Replacements in a nanobody directed at a Mycoplasmatota protein

The target is the 4-methyl-5(B-hydroxyethyl)-thiazole monophosphate biosynthesis protein from Mycoplasmatota, or possibly one domain of it.

Target sequence: MKILVLVHNHFNDIELGTTLAILSKWPSISKITIYNPDSTIKQVVGQCNVLKLDVEHTFNFDEYDAIFIPGGKGAQTLRKDTKSIEIIKKFRANKQKYIFAICDAPNVLYENKIIDDNISYSSYPIDTPFLFGAKRTEALATVDGNIVTGRSPYATFEFAFKILETLFKNNLEEVAKYKKALKGE

Starting nanobody, numbered sequentially along the chain: QVQLVESGGGLVQAGGSLRLSCAVSGRTSSILLMGWFRQAPGKEREFVATILWKAGNTLYADSVKGRFTISRDTAKNMVFLQMNSLKIEDTALYYCAVITLVPYSVSEILRGVDYWGQGTQVTVSS

All structures and binding changes described here are computational predictions, and none has been observed experimentally.

The first candidate is L101G, and predicted binding moves upward. Binder L101, in CDR3, lies against target Q76 and K80, whereas glycine keeps no steady contact. Binder I109 gains contact with target F130, while binder V102 loses its backbone hydrogen bond to target Q76 and its contact with target L131. Glycine may let the loop settle more comfortably. This becomes the running best.

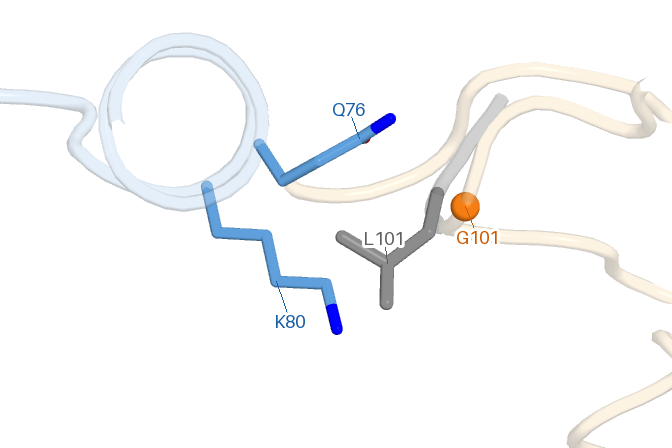
L101G near target Q76 and K80, with the old side chain in gray, the new in orange and target residues in blue. The close-ups each come from a single predicted structure, whose polar contacts are dashed; the text follows the consensus of the predictions, so the two can differ.

When L52V is modeled, the complex is destabilized. Binder L52, in CDR2, reaches target Y110, E111 and L131, but valine touches only F130. The shorter side chain probably cannot fill the same space, and leucine stays.

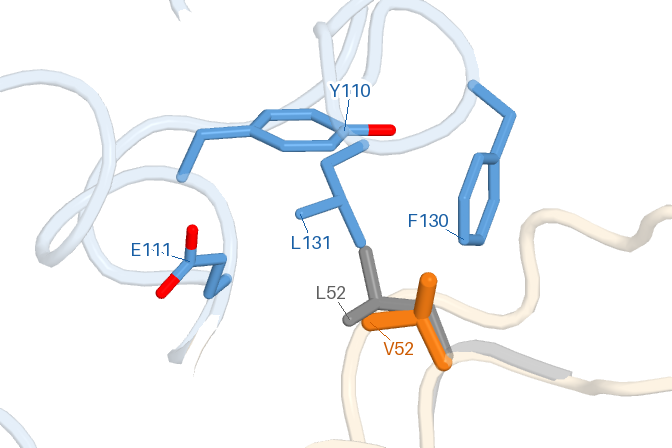
L52V with target Y110, E111, F130 and L131.

S29N+N57H rates as a large loss in predicted binding, with no reliable placement on the target. Binder S29, in CDR1, only grazes target T82, whereas binder N57, in CDR2, hydrogen-bonds to target Y110 and the backbone of F130 and F132. Disrupting those bonds is a plausible cause, although the replacements are not separated. Neither is kept.

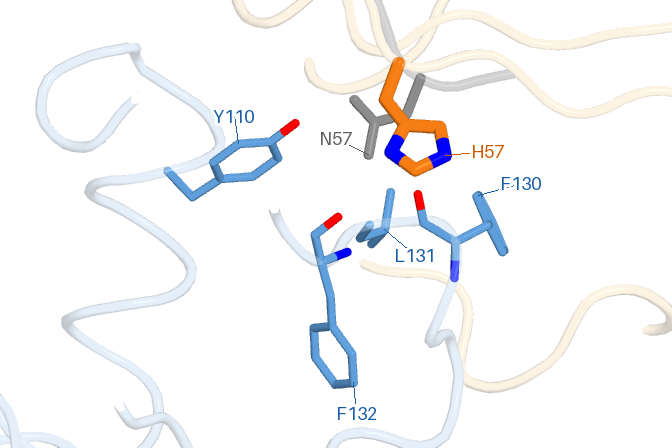
N57H with target Y110, F130, L131 and F132.

In the L32R variant, predicted binding is weaker than in the running best. Binder position 32, in CDR1, trades packing against target E111 for a hydrogen bond to the target R79 backbone. In CDR3, binder Y104, S105 and V106 engage target D127, and Y104 loses a hydrogen bond to target Q76. The new contacts apparently do not compensate, perhaps because arginine brings positive charge near target R79. Leucine stays.

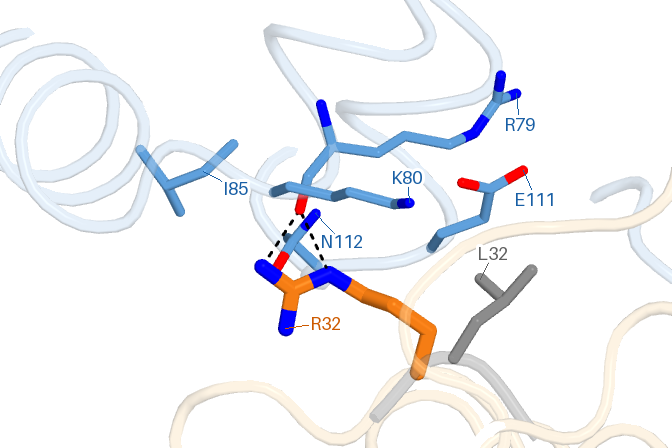
L32R with target R79, K80 and E111.

If L32S+L33D is introduced, the binder is expected to bind far worse, and no dependable complex emerges. These CDR1 leucines rest on target E111 and F130, respectively. Small polar side chains would remove hydrophobic cover and put a charge beside an aromatic ring, though either replacement could dominate. Both are discarded.

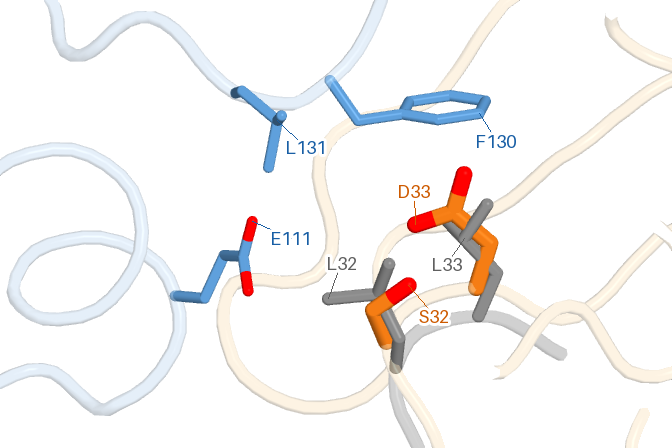
L32S+L33D with target E111, F130 and L131.

The candidate S29V+A55V gives a predicted affinity gain. In CDR2, binder V55 keeps alanine's contact with target Y110 and extends to E111. Binder V29 has no steady contact, but neighboring S30 now hydrogen-bonds to the target R79 backbone and lies against K80. Binder V102 regains its bond to target Q76, while binder N57 lets go of target Y110. Fuller packing, a shifted CDR1 or both may be responsible. The pair joins the running best.

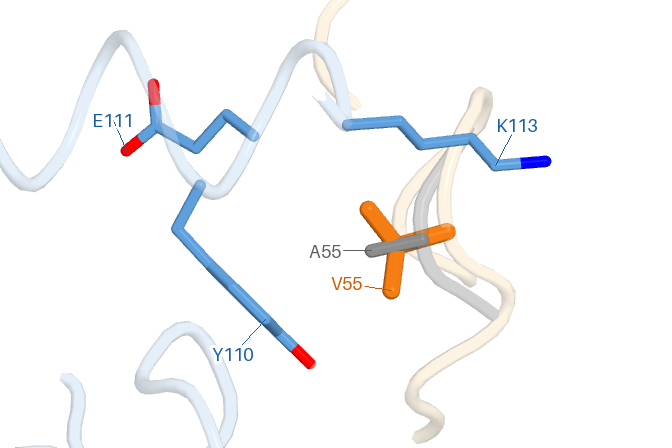
A55V with target Y110, E111 and K113.

With L33I, predicted binding shows no clear movement. Isoleucine keeps the contact with target F130 and adds L131. Binder L52 and N57 pick up target Y110, but binder S30 leaves target K80. Either hydrophobic isomer seems adequate here, and leucine is retained.

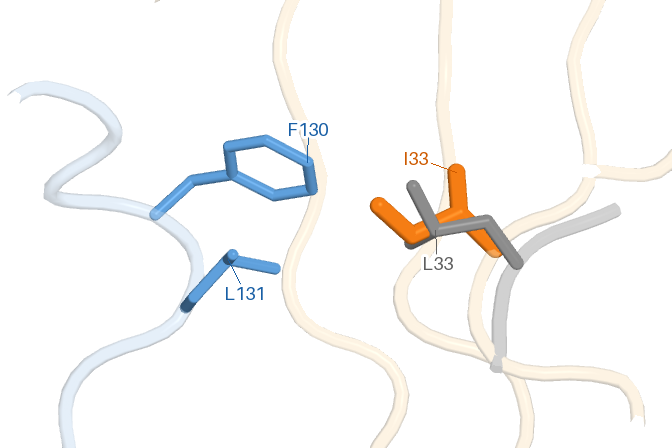
L33I with target F130 and L131.

When L52R+T100R is modeled, the complex is greatly destabilized and has no reliable geometry. Binder L52 sits against target L131, and binder T100, in CDR3, just brushes target R79 and K80. One arginine would thus enter a hydrophobic site and the other approach positive charges. Either could be harmful, and neither is kept.

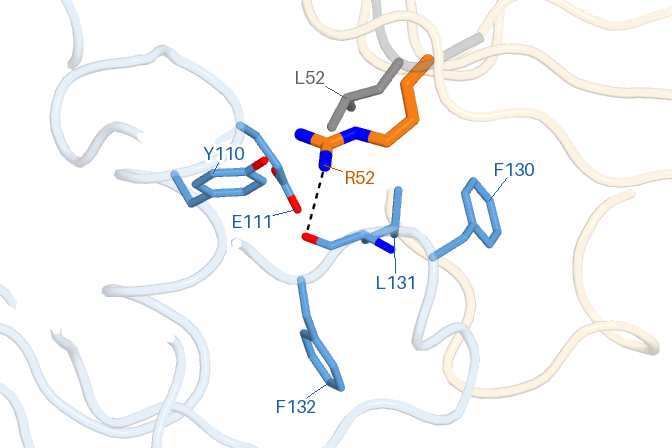
L52R with target Y110, E111, F130 and L131.

G112A rates as an improvement in predicted binding. Neither glycine nor alanine at this binder CDR3 position touches the target steadily, and binder P103 loses a backbone hydrogen bond to target T128. The contacts do not explain the gain, although alanine might steady the loop. It is carried into the running best.

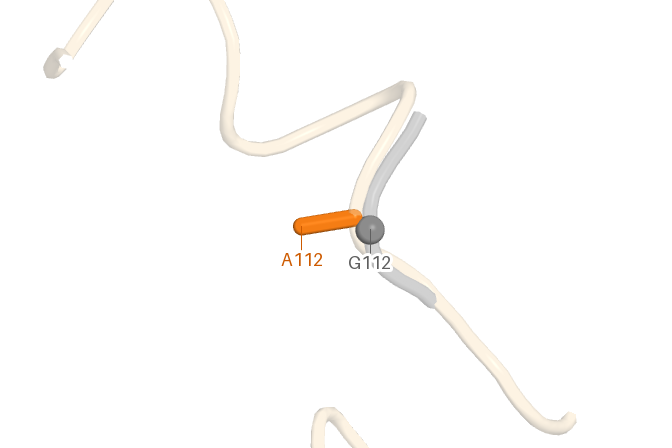
G112A, with no target residue close enough to be drawn.

In the N57R variant, predicted binding is much weaker than in the running best. Asparagine's hydrogen bond to the target F130 backbone gives way to packing on F130, hydrogen bonds to target Y110 and the F132 backbone, and a salt bridge with target D117. Binder P103 regains its bond to target T128, but binder L52 loses target E111. Despite the added contacts, the long side chain may disturb the fit of CDR2. Asparagine stays.

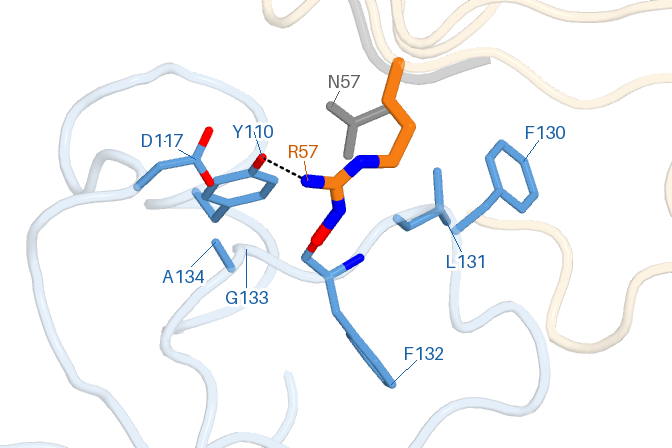
N57R with target Y110, D117, F130 and F132.

If G101N is introduced, the binder is expected to bind about equally well. Glycine barely reaches the target, whereas asparagine leans on target Q76 and hydrogen-bonds to K80. Binder S30 loses its bond to the target R79 backbone, which may offset these additions. Glycine is retained.

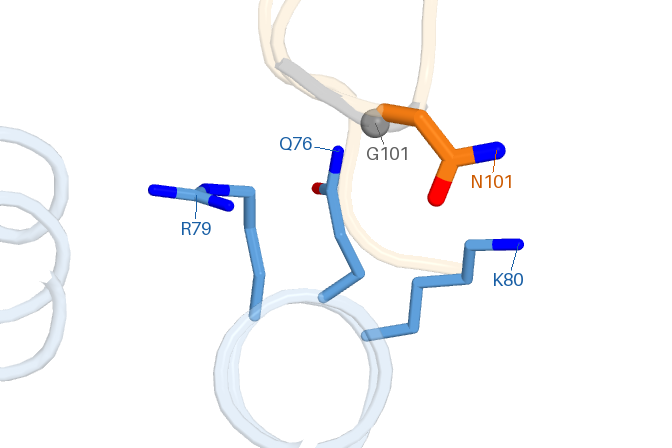
G101N with target Q76, R79 and K80.

The candidate K54E+V102Y gives a predicted affinity loss. In CDR2, binder E54 removes a like-charge pairing with target K89 and gains a backbone hydrogen bond to target K113, but loses lysine's bond to target N112. Binder Y102 gives up valine's packing on target Q76, adds E111, T128 and L131, and hydrogen-bonds to T128. Binder S30 loses its bond to target R79. The ring may crowd this site, but its effect is not isolated. Both are dropped.

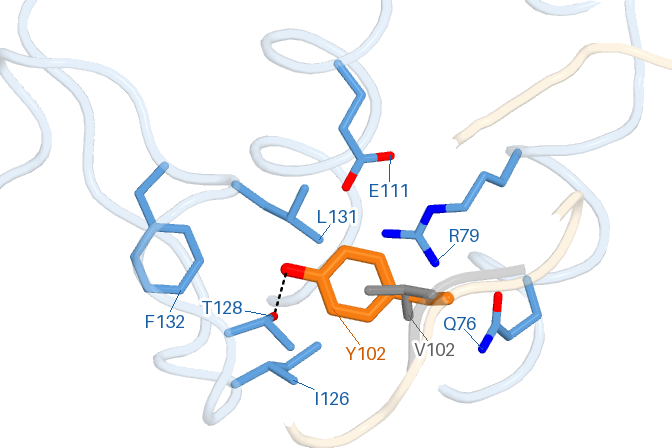
V102Y with target Q76, R79, E111, I126, T128 and L131.

With T58D, predicted binding stays about level. Threonine and aspartate at this binder CDR2 position both merely graze target F130, so the new charge probably lies outside the working interface. Threonine is retained.

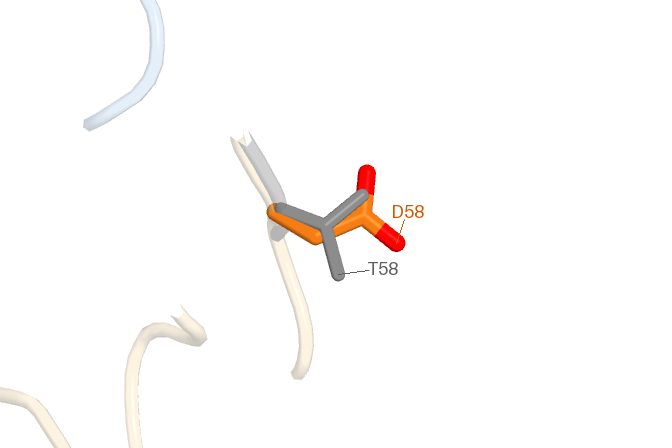
T58D, with no target residue close enough to be drawn.

When K54N is modeled, the complex is essentially unaffected. Asparagine preserves the hydrogen bond to target N112 and adds one to the E111 backbone, while lysine's packing on N112 and its proximity to target K89 disappear. Binder L52 gains target Y110. The like-charge pairing therefore seems to cost little, and lysine stays.

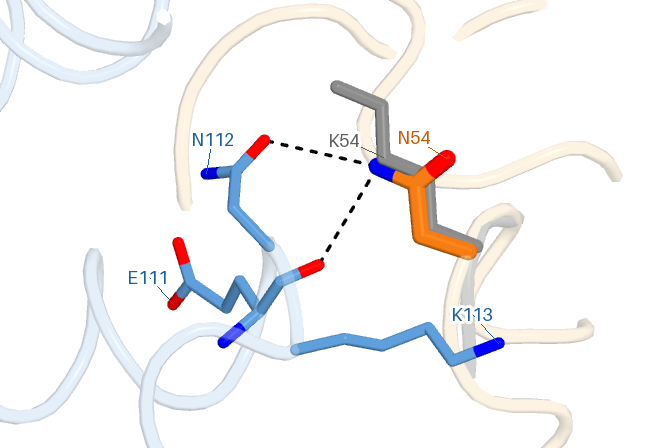
K54N with target E111, N112 and K113.

K54Y+L59W rates as a large loss in predicted binding. Binder Y54 rests on target K113 and abandons N112, while binder W59, in CDR2, meets target F130 as leucine does. New contacts elsewhere with target Y110, I126 and T128 do not rescue it. The lost N112 bond or the bulk of either ring could be responsible. Neither is kept.

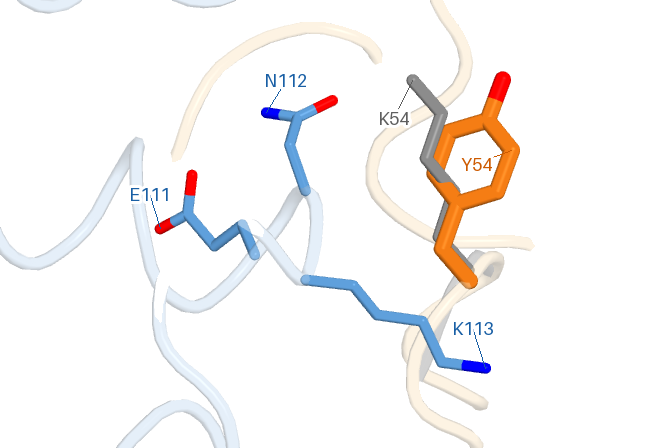
K54Y with target E111, N112 and K113.

In the L33A+N57R variant, predicted binding is much weaker than in the running best. Binder A33 no longer reaches target F130, and binder R57 again swaps the F130 backbone bond for packing and a bond to the F132 backbone. Binder L52 loses target E111, and binder V102 loses target Q76. Since N57R alone is very unfavorable, the cost of L33A is unclear. Both are discarded.

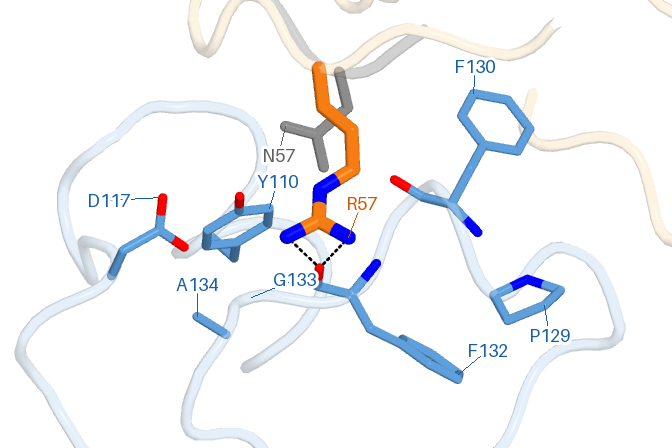
N57R with target Y110, D117, F130 and F132.

If T100W+V102G is introduced, the binder is expected to bind worse. Binder W100 packs against target K80, while binder S30 loses its hold on target R79 and K80. Binder G102 keeps the backbone bond to target Q76 but lacks valine's packing on Q76, R79 and I126. Displacement of S30, the vacated space or both may account for the loss. Neither is kept.

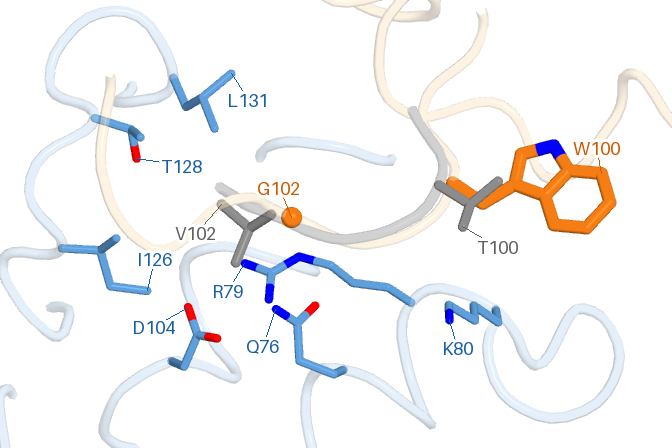
T100W+V102G with target Q76, R79, K80 and I126.

The best design overall is S29V+A55V+L101G+G112A. It is predicted to bind far better than the starting nanobody, and its interface is modeled with confidence.

Final sequence: QVQLVESGGGLVQAGGSLRLSCAVSGRTVSILLMGWFRQAPGKEREFVATILWKVGNTLYADSVKGRFTISRDTAKNMVFLQMNSLKIEDTALYYCAVITGVPYSVSEILRAVDYWGQGTQVTVSS

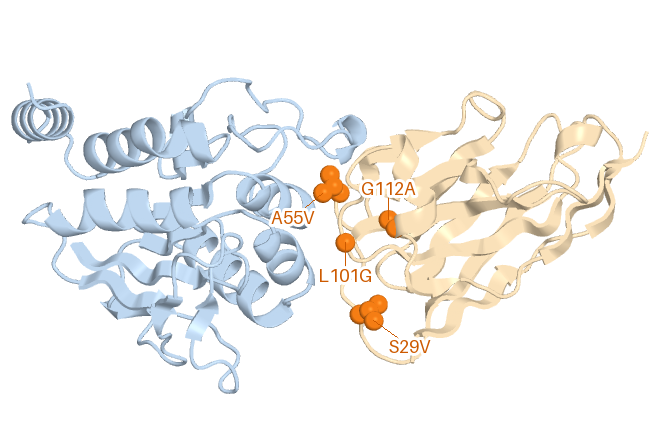
The final complex, with the target in pale blue, the binder in pale orange and side chains that differ from the start as orange spheres.

The predictions favor medium-sized hydrophobic side chains over target Y110, E111, F130 and L131. Binder L33, T50, L59 and I109 gather around target F130, with isoleucine equally acceptable at position 33. Binder L32, L52 and V55 cover target E111, with L52 also reaching target L131 and V55 reaching Y110. Among polar contacts, the predictions favor asparagine at binder position 57, bonded to the target F130 backbone, and lysine or asparagine at 54, bonded to target N112.

Toward target Q76, R79, K80 and I126, the favored design uses binder S30 and V102, while binder S105 and V106 meet target D127 and T128. Within CDR3, glycine or asparagine is preferred to leucine at 101, and alanine to glycine at 112, although the retained residues make little direct contact.

The predictions disfavor shortening binder L52 to valine and placing arginine at 32 or 57. Paired replacements also caution, less conclusively, against polar residues at 32 and 33, arginine at 52 or 100, histidine at 57, glycine at 102, and large aromatic rings at 54, 59, 100 or 102. Extra hydrogen bonds or a salt bridge do not by themselves improve predicted binding to this target.